Swapping side chains on a nanobody against a bacterial carbonic anhydrase

Our target was the carbonic anhydrase of Methylobacterium symbioticum: MGGLAGCLLCAGTRSFAAEEHHWSYAGATGPDHWGDGDPQALACRAGTEQSPIDIRTTTRASLPRLNLAWKPVAGDVVNNGHTIEVTTPGAGGMDVGGMHYDLVQVHFHAPSEHRIDGRAFPMEAHFVHRHGPSGALGVLGVFLAEGRPNLAFAQVMAAMPERSGGRAPLPAPLALEGLVPASRRYWSYEGSLTTPPCSEIVDWRVCVDPVEVAAADIARFTALYPMNARPIQQANRRFVLVSE

The starting nanobody, numbered straight along its chain rather than by an antibody scheme, was: QVQLQESGGGLVQAGGSLRLSCAASGRDFSDYDMGWFRQAPGKEREFVAAISSFAGTTKYVDSVKGRFTISRDNSKNTVYLEMNSLKPEDTAVYYCGAMISLGAISDDVNRFHYWGQGTQVTVSS

Predicted structure:
């Protein structure tokens, strides 16, 4: 069953064998175009609470303690065509301000998506969580800086599939706490997914301190994804709070 | 929250066709990737097809490629599964699922947080 030729011959308007409306990080389908002509992604163009942002002006606050209760992950590493993602079946969650968020997945960006006073880090990890009752997302962001090897990150990079659509098991249970700084200080703001449909449903918490990872592991990621970061969005009327 | 209701199931002869529909109600249908899963007696719920909220990217389990087509109509908040060349092994309860779109389509049942009640498809030889 086979060739695209069959679909093209059948199909005036019905058989789109090619991926129409594909999004990417460059060119005609890049970030400047994510909201073009597709009502499902209108927030990408017209949203007022978009992410990522450049963290500049912040307000000090007594923020809730960030209580991580992740379990060792016995999941897969997936190359989903836009990033490397770790699946997290049954891996617990986090508690913040009386809300419990279940961990959904972890994925990575290079360079970092958030910036601090215009500065980007080599990479950023996103720990995506979901608050079951409301369906809201809580994403914990962690900057990755070049430095000492990080066992958890090395395990992910060693297992990652090179081809889009590939999936491989983690070689050993993954201890995600190794990818989070010991300090739990964070910036907090309301934002969005950083990929289409750019939905404005994310409670962002970005750790103040980076985690170090090996240069070789950064290079393994950037060999597959040289750039998969959305440009900085306007903060608009939002406050960015920082924990003391 | 989104609520889902499937329809279109029934009894059909092998080689026949059915079209399943899943109507979504609630907020912001455009925020969800949609999927079809199926469960035969004594088996686990298995992935059939998924379609992204953005760009219409699709994914299919190998056993249905070329026979089944998933589509969505965002103006009607509805996702469809066109099933052609049906075989007895396609007999199952078919479930519509929804997950918050995270930019990449998924076939993982644990990522879908909202489900319909299911619709029975029976393919007789």
């Amino acid at each position: 069953m086979g060739g695209l030729a069959g679909c093209l011959l059948c199909a005036g308007t019905r058989s789109f064998a090619a991926e129409e409306h594909h999004w990417s990080y460059a060119g005609a389908t890049g970030p400047d175009h994510w909201g073009d002509g597709d009502p499902q992604a209108l927030a990408c163009r017209a949203g007022t609470e978009q992410s990522p942002i450049d963290i500049r002006t912040t307000t000090r606050a007594s923020l809730p303690r960030l209580n991580l209760a992740w379990k060792p992950v016995a999941g897969d590493v997936v190359n989903n065509g836009h990033t490397i993602e770790v699946t997290t079946p049954g891996a617990g969650g986090m508690d913040v301000g009386g809300m419990h968020y279940d961990l959904v997945q972890v994925h990575f960006h290079a360079p970092s998506e958030h910036r601090i006073d215009g500065r980007a880090f080599p990479m950023e990890a996103h720990f995506v969580h979901r608050h079951g009752p409301s369906g809201a997302l809580g994403v914990l962001g962690v900057f990755l800086a070049e430095g000492r090897p990080n066992l958890a990150f090395a395990q992910v990079m060693a297992a990652m599939p090179e081809r889009s659509g590939g999936r491989a098991p983690l070689p050993a249970p993954l201890a995600l706490e190794g990818l989070v700084p010991a300090s739990r200080r964070y910036w907090s703001y309301e934002g969005s997914l950083t990929t289409p449909p750019c939905s404005e449903i994310v409670d962002w918490r970005v750790c103040v301190d980076p985690v170090e990872v090996a240069a070789a592991d950064i290079a393994r990621f950037t060999a597959l994804y040289p750039m998969n970061a959305r440009p900085i969005q306007q903060a608009n009327r939002r406050f960015v709070l920082v924990s003391e | 929250q989104v609520q889902l209701q499937e329809s279109g199931g029934g009894l059909v002869q092998a080689g026949g066709s059915l079209r399943l529909s899943c109507a979504a109600s609630g907020r912001d249908f455009s925020d969800y990737d949609m999927g079809w899963f199926r469960q035969a007696p004594g088996k686990e719920r298995e992935f059939v097809a998924a379609i992204s909220s953005f760009a219409g990217t699709t994914k299919y389990v190998d056993s249905v490629k070329g026979r089944f087509t998933i589509s969505r109509d965002n103006s009607k908040n509805t996702v469809y599964l066109e099933m052609n060349s049906l075989k007895p092994e396609d007999t199952a309860v078919y479930y519509c699922g929804a997950m918050i779109s995270l930019g990449a389509i998924s076939d993982d049942v644990n990522r879908f947080h909202y489900w319909g009640q299911g619709t029975q498809v029976t393919v007789s030889s």

Every structure here was computed, and every change in binding is a prediction rather than a measurement.

We began with a swap in the nanobody's CDR1, aspartate 31 to lysine. The aspartate had a hydrogen bond to the target's Ser199. Predicted binding was about the same, so the starting design remained the parent, the best design so far and the one on which further swaps were made. The lysine only grazed Ser199, which suggests that neither that hydrogen bond nor the negative charge counted for much.

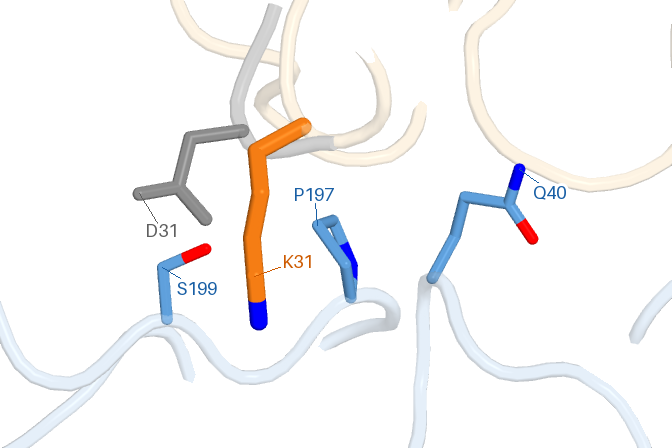
Aspartate 31 to lysine near Gln40, Pro197 and Ser199, with the old side chain in gray, the new one in orange and the target's residues in blue. Only one of the repeated predictions is pictured each time, with dashes for its possible hydrogen bonds; the text goes by what most predictions agree on, which may be fewer bonds.

The next variant paired serine 30 to glutamine, in CDR1, with serine 53 to glycine, in CDR2. Ser30 rested against the target's Gln40, while Ser53 just brushed Gln40 and Pro197. The pair ranked worse and was dropped. Gln30 still lay against Gln40, and Gly53 kept only a faint touch there. Such small differences do not explain the loss or tell us which swap caused it.

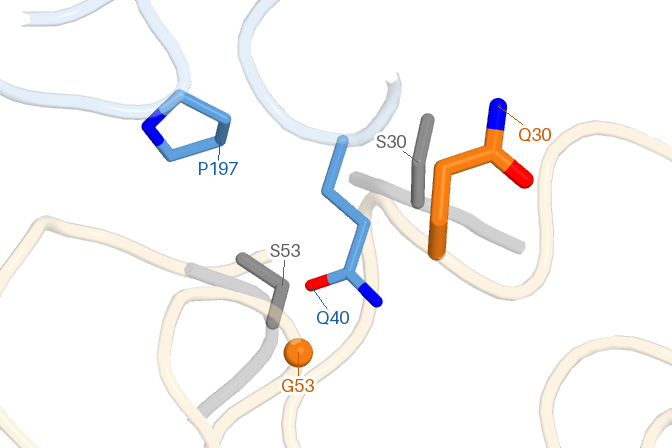
Serine 30 to glutamine and serine 53 to glycine, with the target's Gln40 and Pro197.

In CDR3, isoleucine 100 to leucine came together with glycine 103 to tyrosine. Ile100 packed against the target's Leu137 and Ile201, and the backbone of Gly103 hydrogen-bonded to its Trp23. Predicted binding was far weaker, and the parent stood. The variant could not be placed reliably on the target. A large ring may not fit where glycine lets the backbone come close, though the reshaped side chain at 100 could also have contributed.

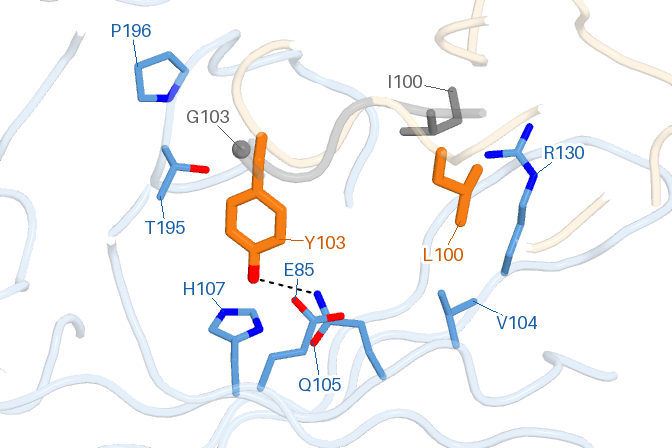
Glycine 103 to tyrosine and isoleucine 100 to leucine, with target residues including Val104, Gln105, Thr195 and Pro196.

Then came phenylalanine 54 to isoleucine in CDR2, with aspartate 107 to glycine and arginine 111 to lysine in CDR3. Phe54 sat among the target's Trp23, Trp34, Asp38, Ala41 and Pro196. Asp107 formed a salt bridge with the target's Arg167, and Arg111 formed one with Glu85 while leaning on Val104. The modelled interaction got much weaker, and nothing was kept. No trustworthy binding position emerged. Giving up an aromatic ring while disturbing charge pairs was plausibly too much, but we cannot divide the blame.

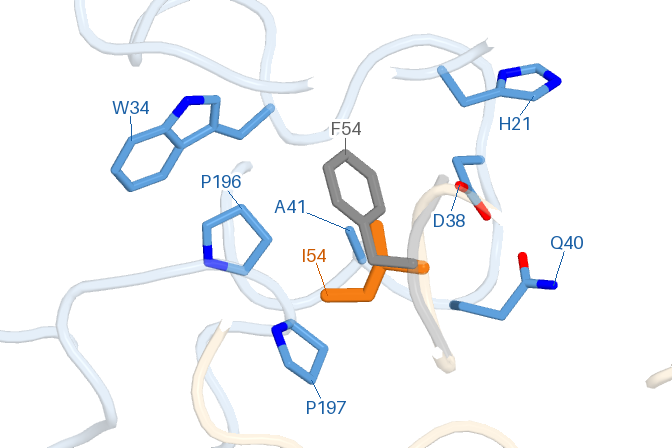
Phenylalanine 54 to isoleucine, laid onto the parent's pose, with target residues including Trp34, Asp38, Ala41 and Pro196.

Another variant combined aspartate 31 to serine with serine 53 to lysine. The old residues offered the hydrogen bond to the target's Ser199 and the light touch on Gln40 and Pro197. This was far inferior by the score and was set aside, with no dependable model of the complex. Since position 31 had already tolerated a drastic change, suspicion falls on the long, charged lysine at 53, though it was not tested alone.

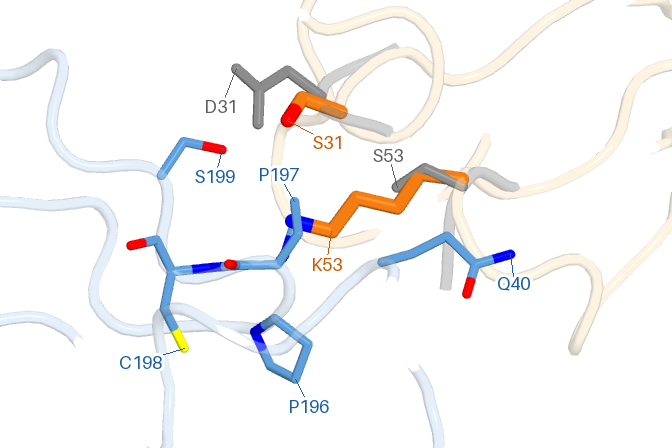
Aspartate 31 to serine and serine 53 to lysine, laid onto the parent's pose, with target residues including Gln40, Pro197 and Ser199.

Serine 30 to threonine was tried with leucine 102 to asparagine. Ser30 lay against the target's Gln40. Leu102, in CDR3, packed on Gln105 and Val128, and its backbone hydrogen-bonded to Thr195. The combination was computed to be strongly unfavorable and went no further. Where it would sit was uncertain. A polar amide in a greasy spot pays to shed its water and gets little back, so Asn102 is the likelier cause, without clearing the threonine.

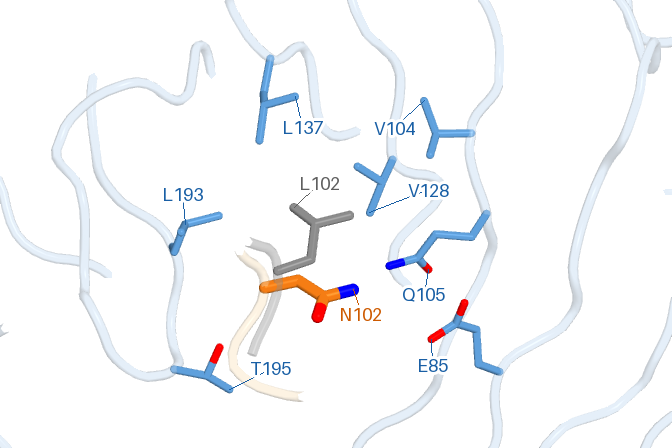
Leucine 102 to asparagine, with target residues including Gln105, Val128, Leu193 and Thr195.

We then had aspartate 31 to asparagine together with tyrosine 114 to threonine, at the end of CDR3. The old side chains hydrogen-bonded to the target's Ser199 and Arg130, respectively. Predicted binding was stronger, and this variant became the parent. Asn31 kept the bond to Ser199, while Thr114 hardly reached Arg130. The whole nanobody shifted, and its Asp107 lost the salt bridge to Arg167 and its Arg111 the packing on Val104. Those losses do not account for a gain; perhaps the new position simply fitted better overall.

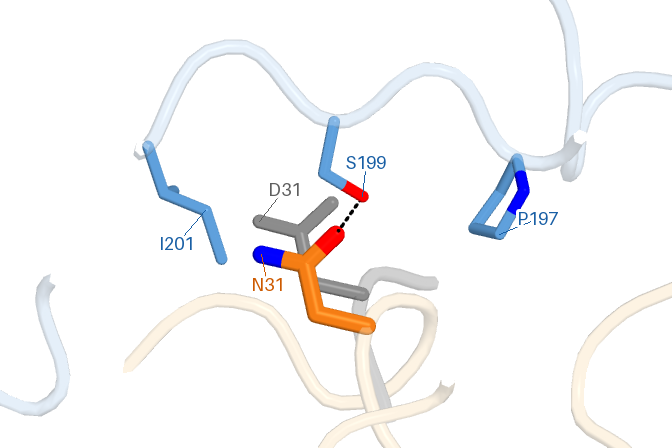
Aspartate 31 to asparagine, with the target's Pro197, Ser199 and Ile201.

On this parent, CDR3 received arginine 111 to glutamine and histidine 113 to phenylalanine. Arg111 had its salt bridge to the target's Glu85, and His113 both packed against Arg130 and hydrogen-bonded to it. The variant ranked about level, so the parent was unchanged. Gln111 hydrogen-bonded to Glu85 and touched Val104, Phe113 lay against Arg130, and the bridge from the nanobody's Asp107 to Arg167 returned. The losses and gains may have balanced.

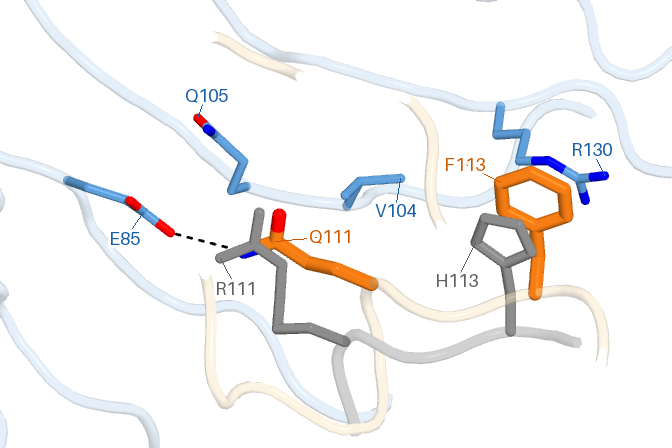
Arginine 111 to glutamine and histidine 113 to phenylalanine, with the target's Glu85, Val104, Gln105 and Arg130.

One variant touched every CDR, with serine 30 to aspartate, phenylalanine 54 to isoleucine and serine 101 to valine. Ser30 now only skimmed the target's Pro197, Phe54 nestled against Trp23, Asp38, Ala41 and Pro196, and Ser101 packed on Pro197. The modelled interaction weakened sharply, and the swaps were discarded. No convincing arrangement was found. Isoleucine at 54 had now appeared in two large losses, hinting that this patch prefers a broad, flat ring, although other swaps came along both times.

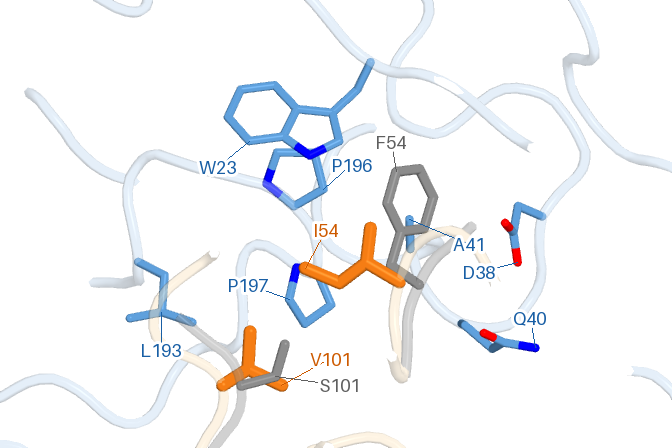
Phenylalanine 54 to isoleucine and serine 101 to valine, laid onto the parent's pose, with target residues including Trp23, Pro196 and Pro197.

Threonine 57 to asparagine changed a CDR2 residue that had no consistent contact with the target. By the score it made little difference, and it was not carried forward. Asn57 hydrogen-bonded to the backbone of the target's His21, and the nanobody moved somewhat. A new bond at the rim may merely replace one to water.

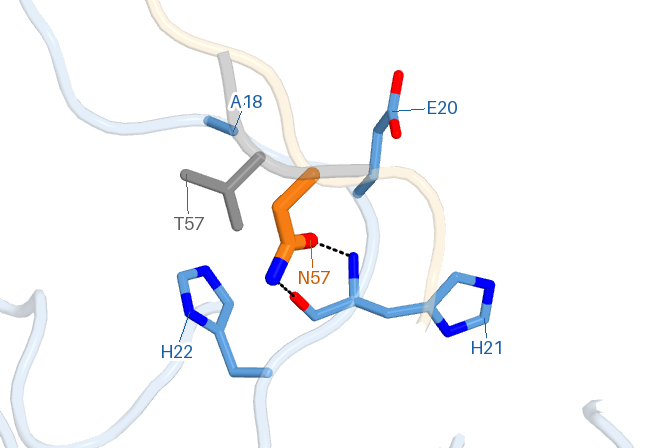
Threonine 57 to asparagine, with the target's Ala18, Glu20, His21 and His22.

Serine 53 to aspartate was also made alone, where the serine lightly touched the target's Gln40 and Pro197. It was computed to be unfavorable, and the parent stayed. Asp53 barely reached Gln40, and packing was lost elsewhere: the nanobody's Ala55 came off His21, its framework Asn74 off Gln40, and its Ile100 off Leu137. A charge with no partner may have disturbed how the loops were seated.

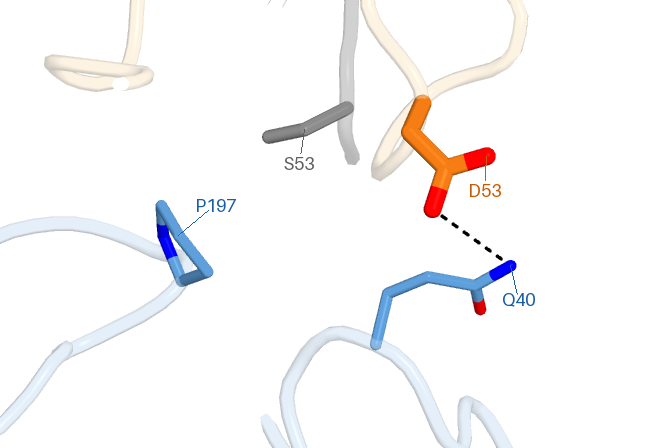
Serine 53 to aspartate, with the target's Gln40 and Pro197.

Further along CDR2 came alanine 55 to leucine. The alanine packed on the target's His21, and their backbones shared a hydrogen bond. The modelled interaction got stronger, making this the new parent. Leu55 spread across His21, His22 and Trp23, and its backbone now hydrogen-bonded to Asp38. Nearby, the nanobody's Ser30 packed on Gln40, Ser53 hydrogen-bonded to Gln40, and Phe54 reached Trp34 again. This swap stood alone, so it earns the credit, probably because leucine covered ring surfaces that a methyl group could not reach.

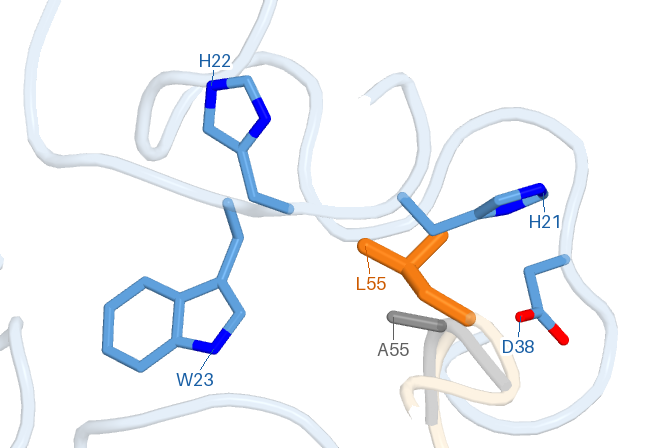
Alanine 55 to leucine, with the target's His21, His22, Trp23 and Asp38.

The following variant carried asparagine 31 to histidine, serine 53 to glycine and, in CDR3, asparagine 110 to tyrosine. Asn31 hydrogen-bonded to the target's Ser199 and Ser53 to Gln40, while Asn110 scarcely met Pro89. It was superior by the score, and all three swaps passed into the parent. Tyr110 packed along the target's Thr87, Thr88 and Pro89 and hydrogen-bonded to the backbones of Thr88 and Val104. His31 rested on Ser199, and Gly53 only grazed Gln40. The nanobody's Phe54 lost Trp34, and its Asn74 lost Gln40. Tyrosine, with a ring for packing and a hydroxyl for bonding, is the most plausible source of the gain, but it was never isolated.

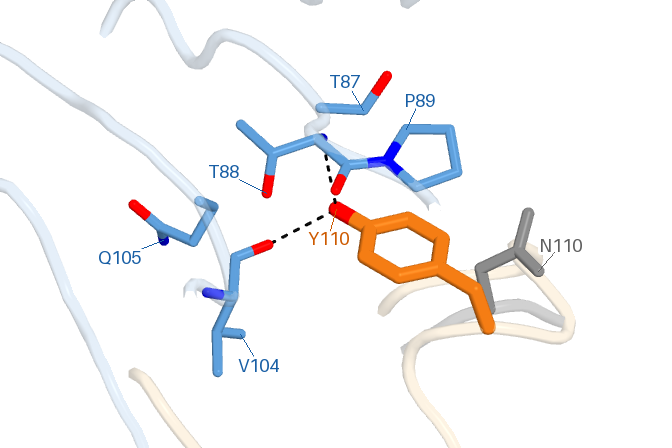
Asparagine 110 to tyrosine, with the target's Thr87, Thr88, Pro89, Val104 and Gln105.

Again in CDR3, alanine 104 to proline accompanied histidine 113 to tyrosine. Ala104 touched the target's Asn80, and His113 packed on and hydrogen-bonded to Arg130. The variant ranked far worse and was dropped. Pro104 still met Asn80, Tyr113 still packed on Arg130, and the nanobody's Arg111 gained contact with Gln105. But its Leu102 lost both Gln105 and the backbone bond to Thr195, and Gly103 lost the backbone bond to Trp23. Since phenylalanine had seemed tolerable at 113, the likelier explanation is that the rigid proline bent the loop out of register.

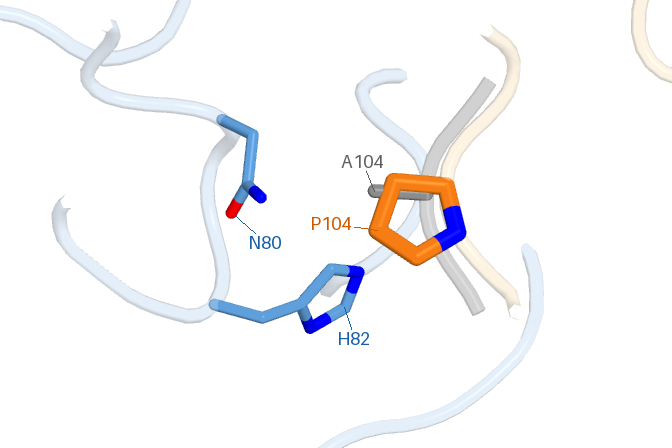
Alanine 104 to proline, with the target's Asn80 and His82.

Serine 30 to glutamine, glycine 53 to arginine and serine 101 to glutamine were made together. Ser30 lay against the target's Gln40 and hydrogen-bonded to it, Gly53 just brushed that residue, and Ser101 packed on Pro197. Predicted binding became much weaker, so the parent held. The variant had no reliable placement. Each swap put a long side chain in place of a small one, so crowding is a reasonable guess.

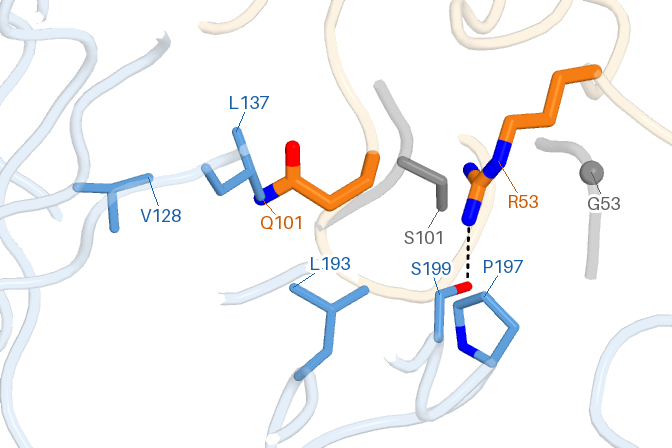
Serine 101 to glutamine and glycine 53 to arginine, with target residues including Leu193, Pro197 and Ser199.

Histidine 113 to valine replaced the ring that packed on the target's Arg130 and hydrogen-bonded to it. Predicted binding was essentially unchanged, and the histidine stayed. Val113 kept the packing without the hydrogen bond, suggesting that simple contact was enough here.

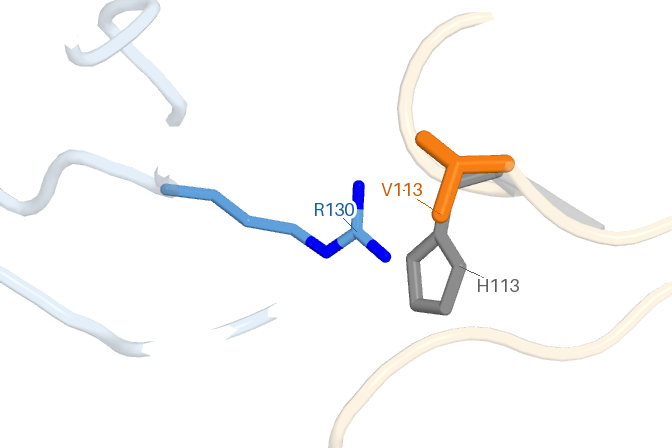
Histidine 113 to valine, with the target's Arg130.

The best design overall therefore carried His31, Gly53, Leu55, Tyr110 and Thr114. It ranked far better than the start, and its interface was modelled with confidence.

Its sequence was: QVQLQESGGGLVQAGGSLRLSCAASGRDFSHYDMGWFRQAPGKEREFVAAISGFLGTTKYVDSVKGRFTISRDNSKNTVYLEMNSLKPEDTAVYYCGAMISLGAISDDVYRFHTWGQGTQVTVSS

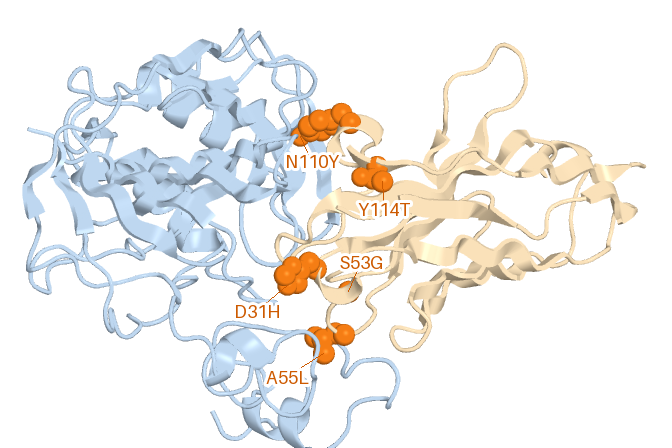
The final complex, with the target in pale blue, the nanobody in pale orange and the side chains that differ from the start as orange spheres.

So what did the predictions favor on this target? In CDR2, they favored an aromatic ring at 54 against the target's Trp23 and Pro196, and leucine at 55 across His21, His22 and Trp23, the one gain traced to a single swap. In CDR3, the best design kept hydrophobic Ile100 against the target's Leu137 and Ile201 and Leu102 against Val128 and Leu193, with small residues at 101, 103 and 104 and backbone bonds to Thr195 and Trp23. Tyrosine at 110 appeared to suit the target's Thr87 to Pro89 stretch. The nanobody's Asp107 and Asp108 paired with Arg167, and its Arg111 with Glu85, though those bridges were not shown to be essential. Positions 31, 57 and 113 were more forgiving, and 114 did not need its tyrosine.

The predictions favored keeping position 53 small and uncharged and leaving serine at 30. They also argued against losing the ring at 54, making 102 polar, adding bulk at 101 or 103, and putting proline at 104, with the caution that each of these was seen only alongside other swaps.